# Side-chain replacements in a minibinder against sulfopyruvate decarboxylase

The target was the alpha subunit of sulfopyruvate decarboxylase from Nitrospirota.

Target sequence: MIESDVFVQALENLGVNFFTGVPDSLLGGIIEELLTRKLYTPAVREDEAVAMAAGAYMAGKVSAVLMQNSGLGTALNTLISLNMIYRQPCILLVSWRGFEGKDAPEHLVMGETMPQLLDTMRIPHRTLSEPTMMDDLRWVGQTVMKQRIPVALLIKKGIIKGLHP

Starting minibinder sequence: DKLDRYFRRFKKFIEFLERGDFNTKDLRGFARGAIYVIEENIKDADSDDDAAEEIEEFADEFEDAIDKKIS

Binding was never measured; all structures and effects described here were computed.

1. Together, G20A, F22L and R32K probably improved binding, according to the prediction. In a binder loop, Gly20 had only grazed target Tyr86, whereas Ala20 packed against it, and Leu22 took over the contacts of Phe22 with target Leu82 and Tyr86. In the binder's second helix, Lys32 kept the salt bridge to target Glu48 and the packing on Met52, but lacked the hydrogen bond that Arg32 had made to the Pro42 backbone. Better cover of the tyrosine ring may have helped, although no replacement was tested alone. This mutant became the reference, the design on which further replacements were made and against which they were judged.

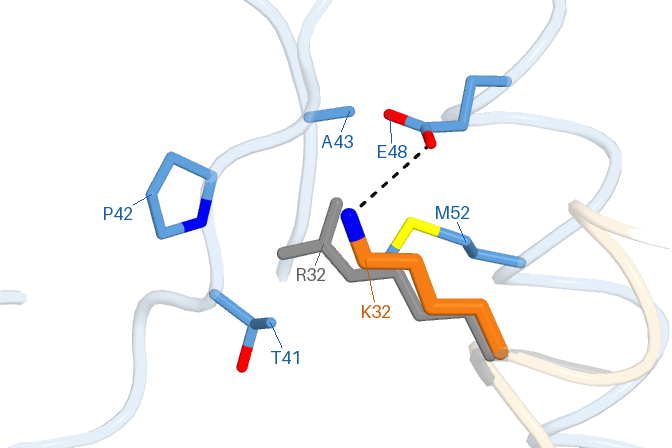
R32K near target Thr41, Pro42, Ala43, Glu48 and Met52, with the old side chain gray, the new one orange and target residues blue. Dashes in these pictures mark polar contacts in a single prediction; a bond that most other predictions lack is treated as absent in the text.

2. K25S: no appreciable change in predicted binding. Lys25, in the binder's second helix, had formed a salt bridge with target Asp47, while the short, uncharged serine found no lasting partner. Binder Arg9 also lost its contact with target Gly60. The salt bridge appeared dispensable in this setting, but the reference retained the lysine.

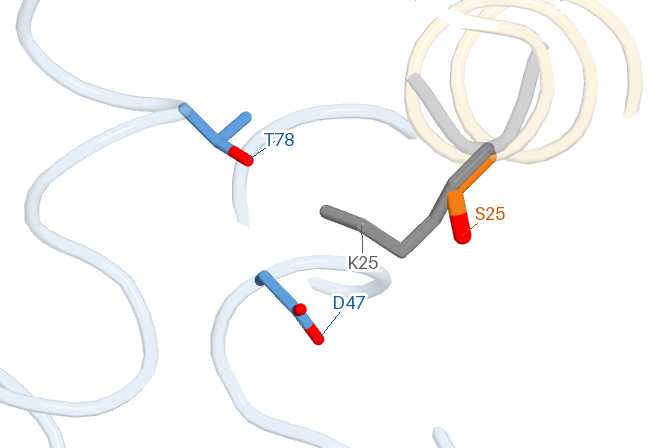
K25S with target Asp47 and Thr78.

3. Introduced into this binder, R9I was predicted to be neutral for binding. Arg9, in the first helix, had lain against target Ala59 and Gly60; the shorter isoleucine reached only Ala59. Neither the positive charge nor the extra reach seemed to matter much, and the replacement was not kept.

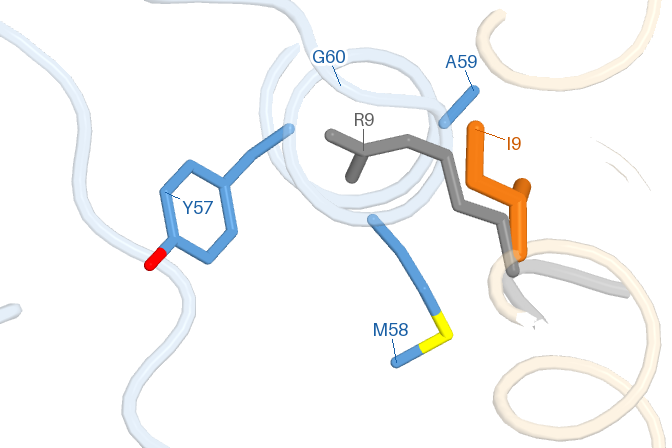
R9I beside target Tyr57, Met58, Ala59 and Gly60.

4. Binding-wise, the G29A/F30I mutant was improved in the model. Both positions lay in the binder's second helix. Gly29 had made only glancing contact with target Glu48, Ala51 and Met52, but the methyl group of Ala29 packed on Glu48 and Ala51. Phe30 had rested on target Ala54, Gly55 and Met58, whereas Ile30 met Ala51 and Leu82. Elsewhere, binder Arg9 gained a hydrogen bond to the target's Tyr57 backbone, and binder Phe13 reached target Gly55. Alanine favors a helix more than glycine does, and the pair may also have fitted the target more closely, though their contributions could not be separated. This mutant became the reference.

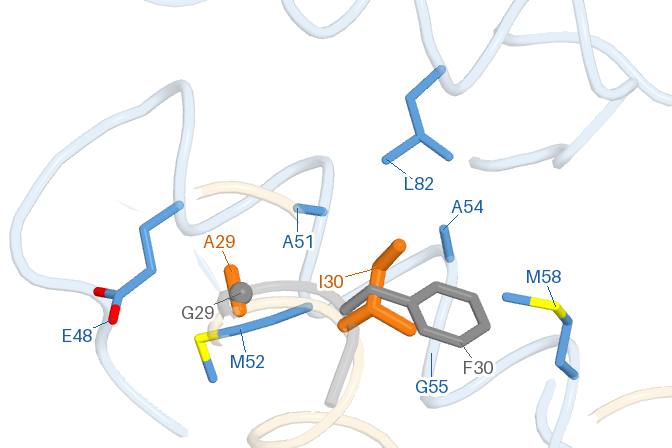
F30I and G29A with target Glu48, Ala51, Met52, Ala54, Gly55, Met58 and Leu82.

5. The pair D26Q and A34Y, in the second helix, probably impaired binding, as modelled. Asp26 had both hydrogen-bonded to and packed on target Thr78; Gln26 bonded to Thr78 and Ser81 but lost the packing. Ala34 had sat on target Gly55, and Tyr34 spread onto Met58 and Ala59 as well. Binder Tyr36 traded target Met52 for Phe18 and a hydrogen bond to Thr41, while the contacts just gained by binder Arg9 and Phe13 disappeared. A bulky ring at a close approach between helices may have shifted the binder. The reference was unchanged.

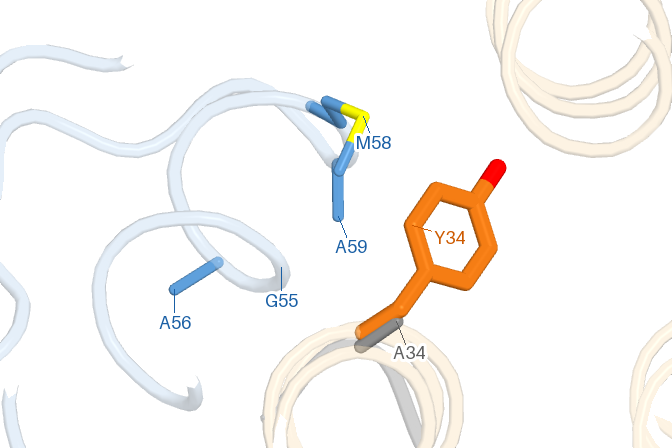
A34Y with target Gly55, Ala56, Met58 and Ala59.

6. A20I, A34V and V37F: a much worse binder by prediction. In the reference, binder Ala20 had packed on target Tyr86, Ala34 on Gly55, and Val37 on Ala56, Ala59 and Lys61. The mutant could not be placed reliably on the target, so its contacts were unknown. Every replacement added bulk, which made crowding a plausible cause without showing where it arose. None was kept.

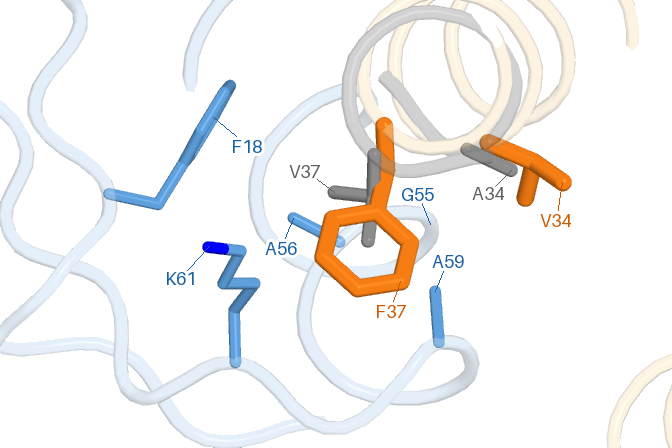
V37F and A34V with target Phe18, Gly55, Ala56, Ala59 and Lys61.

7. Introduced into the binder's loop, L22I was a setback for predicted binding. Leu22 had packed on target Leu82 and Tyr86, but Ile22 hardly reached either. Isoleucine has the same volume as leucine but branches nearer the backbone. Since phenylalanine had also made these contacts, the site seemed to need hydrophobic bulk farther out along the side chain. Leucine stayed.

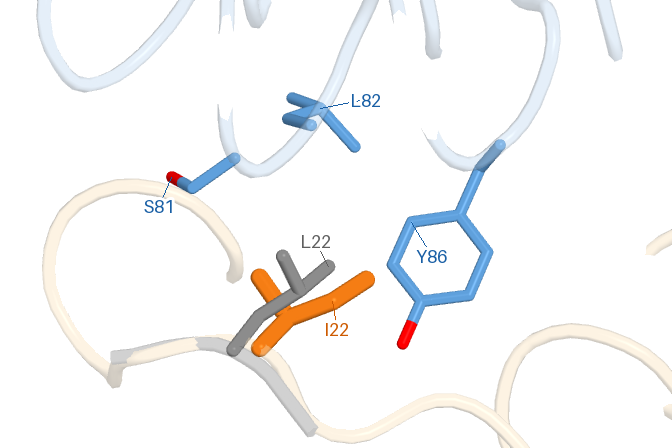
L22I near target Ser81, Leu82 and Tyr86.

8. Binding-wise, the A20V/A29K/A34L mutant was predicted to be severely impaired. Binder Val20 still packed on target Tyr86. Lys29 retained the alanine's contacts with target Glu48 and Ala51 and added a salt bridge to Asp47, while Leu34 extended from target Gly55 onto Met58 and Ala59. Binder Phe16 and Ile30 also gained contacts, with target Gln88 and Met58 respectively. However, binder Arg9 lost its hold on target Tyr57 and Gly60, and Phe13 left Gly55. The resemblance to the Tyr34 mutant suggested that bulk at position 34 displaced the first helix, although the other replacements may have contributed. The mutant was discarded.

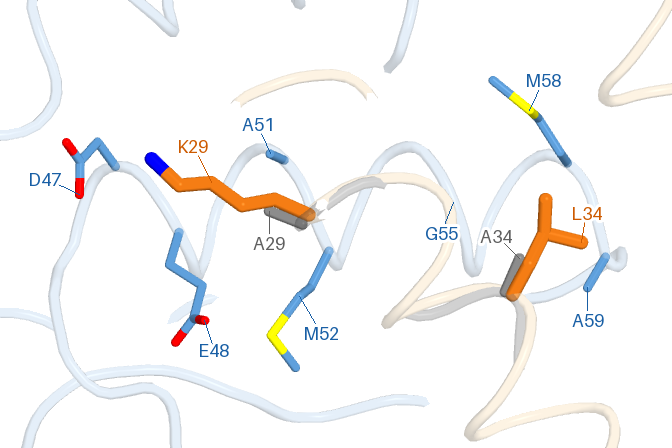
A29K and A34L with target Asp47, Glu48, Ala51, Met52, Gly55, Met58 and Ala59.

9. K25S, now made in the reference containing Ala29 and Ile30, probably weakened binding in the model. As in mutant 2, the salt bridge to target Asp47 vanished and the serine made no lasting contact. The contacts did not explain why the same loss mattered more here. Evidently a replacement that was neutral in one background need not be so in another. Lys25 was retained.

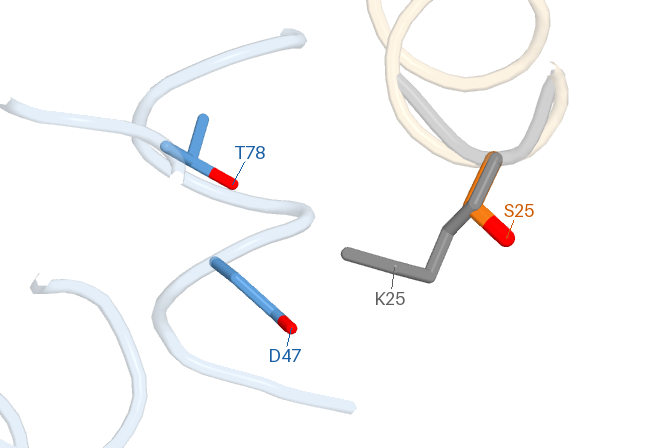
K25S with target Asp47 and Thr78.

10. A29E: a worse binder, as computed. Binder Glu29 still packed on target Glu48 and Ala51, but brought its negative charge close to that of Glu48. Binder Lys32 lost its salt bridge to Glu48, and Asp26 lost both its hydrogen bond and its packing with target Thr78. Binder Lys25 came to rest on Glu48, near the like charge of target Arg45. Repulsion and added bulk may both have disturbed these polar contacts. The reference kept Ala29.

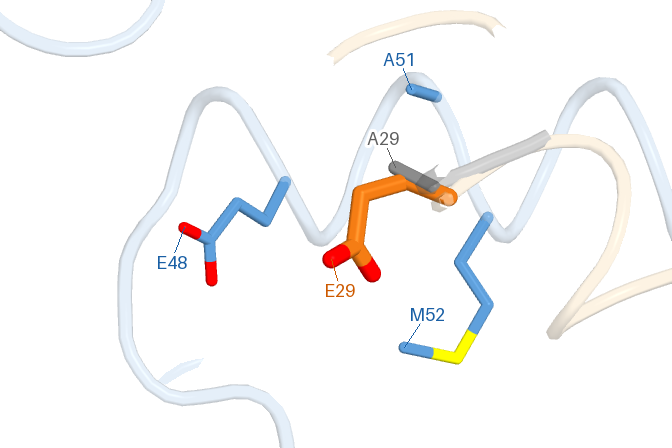
A29E with target Glu48, Ala51 and Met52.

11. Introduced together into the second helix, A29V, V37Y and E40L were a major setback for predicted binding. In the reference, binder Ala29 had packed on target Glu48 and Ala51, Val37 had packed on Ala56, Ala59 and Lys61, and Glu40 had formed a salt bridge with Lys61. No dependable binding arrangement emerged for the mutant. Enlarging the small side chains or removing the charge could have been responsible; notably, mutant 6 had also carried an aromatic ring at position 37. The reference stood.

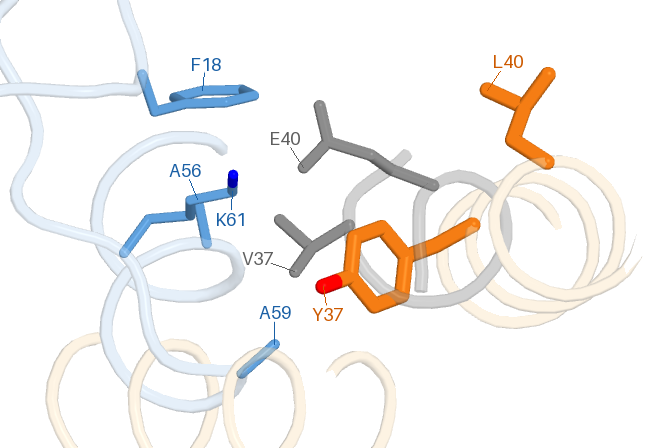
V37Y and E40L, with the mutant laid onto the earlier design's pose, beside target Phe18, Ala56, Ala59 and Lys61.

12. Binding-wise, the A29F mutant was impaired in the prediction. Binder Phe29 touched target Glu48 but, unlike alanine, not Ala51, and binder Asp26 no longer packed on target Thr78. Because this uncharged ring did poorly, as had glutamate and the mutants containing lysine or valine here, limited space was the simplest common explanation. Ala29 again stayed.

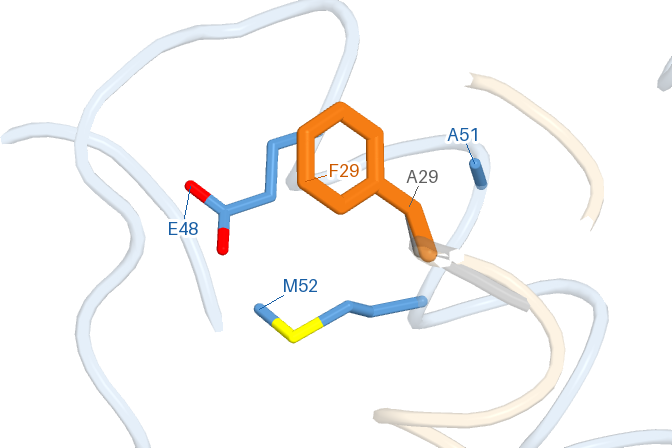
A29F with target Glu48, Ala51 and Met52.

13. A34T with N41L probably impaired binding, the model indicated. Binder Thr34 kept the alanine's packing on target Gly55 and added a hydrogen bond to its backbone, but binder Phe13 lost contact with that glycine. Binder position 41, also in the second helix, made no consistent target contact as either asparagine or leucine. Even modest enlargement at position 34 may therefore have cost more than a hydrogen bond returned, though an indirect effect of N41L could not be excluded. Neither was kept.

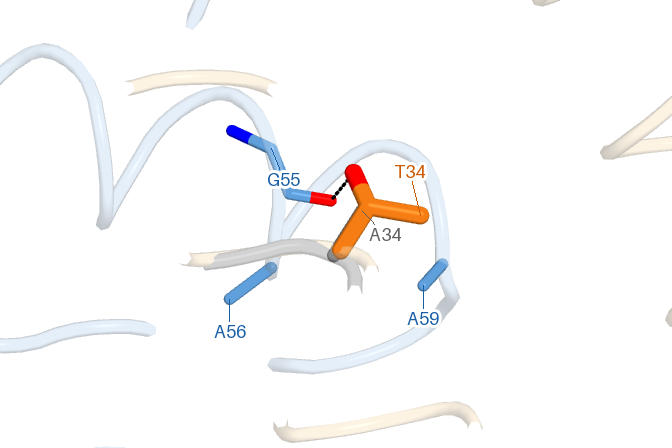
A34T with target Gly55, Ala56 and Ala59.

14. F13R: a better binder by prediction. Phe13, in the binder's first helix, had packed on target Gly55, Met58 and Ala59. Arg13 packed on Tyr57 and Met58 and hydrogen-bonded to the Tyr57 backbone, a role previously filled by binder Arg9. Binder Tyr6 gained packing and a backbone hydrogen bond at target Ala59, and binder Phe10 reached Met58. These gains apparently outweighed the loss of Arg9's contacts with Tyr57 and Gly60 and of a hydrogen bond from the binder's Asp21 backbone to target Tyr86. Arginine's long stem and hydrogen-donating tip seemed well suited to the end of a target helix, where backbone carbonyls tend to be exposed. This mutant became the reference.

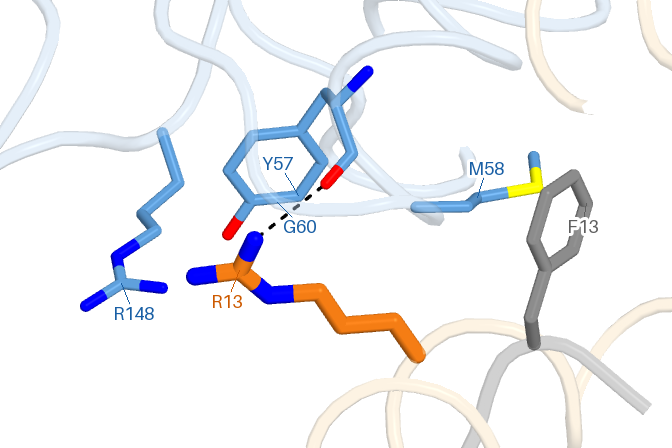
F13R, with the old binder laid onto the new pose, beside target Tyr57, Met58, Gly60 and Arg148.

15. Introduced into this binder, Y6M, D26T and F62M were predicted to be a large setback for binding. Binder Met6 lost the tyrosine's packing and hydrogen bond at target Ala59. Thr26 merely brushed target Ala51, Thr78 and Leu82, without the aspartate's hydrogen bond to Thr78. In the binder's third helix, Met62 reached target Met58, where Phe62 had made no stable contact, but binder Ile14 and Phe16 left Met58 and Phe10 left Ala59. The lost hydrogen bonds and the altered packing of the first helix were both plausible causes. The mutant was not kept.

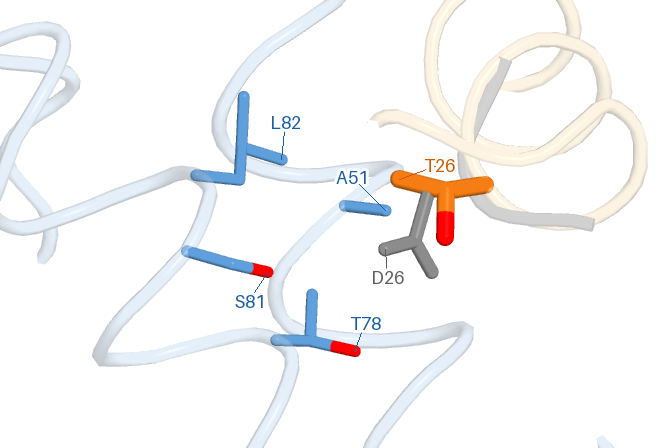
D26T with target Ala51, Thr78, Ser81 and Leu82.

16. Binding-wise, the R13F/I38V mutant was greatly impaired in the model. The restored binder Phe13 packed on target Gly55 and Met58 but could not hydrogen-bond to Tyr57. Binder Arg9 regained target Gly60 and the Asp21 backbone again bonded to target Tyr86, while binder Tyr6 lost Ala59 and Phe10 lost Met58. This largely undid the changes of mutant 14. Position 38, in the second helix, had no persistent target contact with either side chain, but the decline exceeded the earlier gain, so I38V may have added a cost within the binder. The reference was retained.

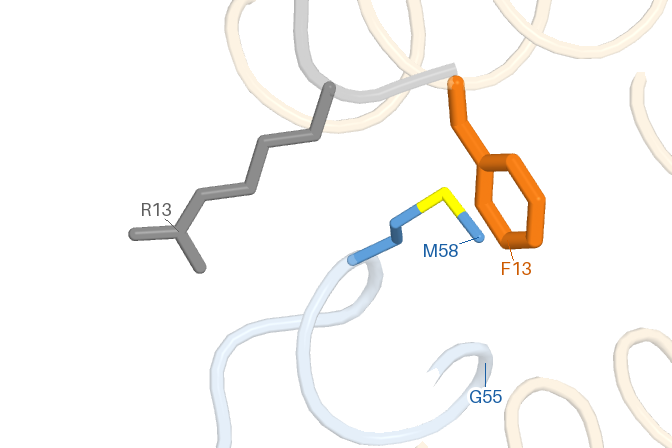
R13F, with the old binder laid onto the new pose, beside target Gly55 and Met58.

The best design was mutant 14, carrying F13R, G20A, F22L, G29A, F30I and R32K. It was predicted to bind far better than the starting design, and its interface was modelled with confidence.

Final sequence: DKLDRYFRRFKKRIEFLERADLNTKDLRAIAKGAIYVIEENIKDADSDDDAAEEIEEFADEFEDAIDKKIS

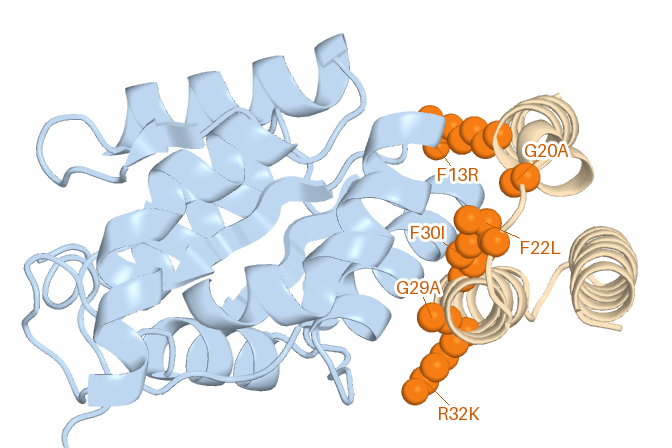
The whole final complex, with the target pale blue, the binder pale orange and side chains that differ from the start as orange spheres.

The predictions favored a binder whose second helix lay close against the target helix running from Asp47 to Ala59. That fit called for alanine at binder position 29, facing target Glu48 and Ala51, and at position 34, facing Gly55, with compact hydrophobic side chains at Ile30 and Val37. The target's Met58, Leu82 and Tyr86 were covered by binder Phe10, Ile14, Phe16, Ala20, Leu22 and Ile30. Binder Arg13 and Tyr6 combined packing with hydrogen bonds to the target backbone at Tyr57 and Ala59. The favored polar pairs were binder Lys25 with target Asp47, Asp26 with Thr78, Lys32 with Glu48, and Glu40 with Lys61, although only the first was removed in isolation.

The predictions argued against bulk or negative charge at binder position 29 and against branching near the backbone at position 22. They also disfavored larger side chains at position 34 and aromatic rings at position 37, though these were tried only in combination. New contacts tended not to pay when they came at the expense of the existing fit.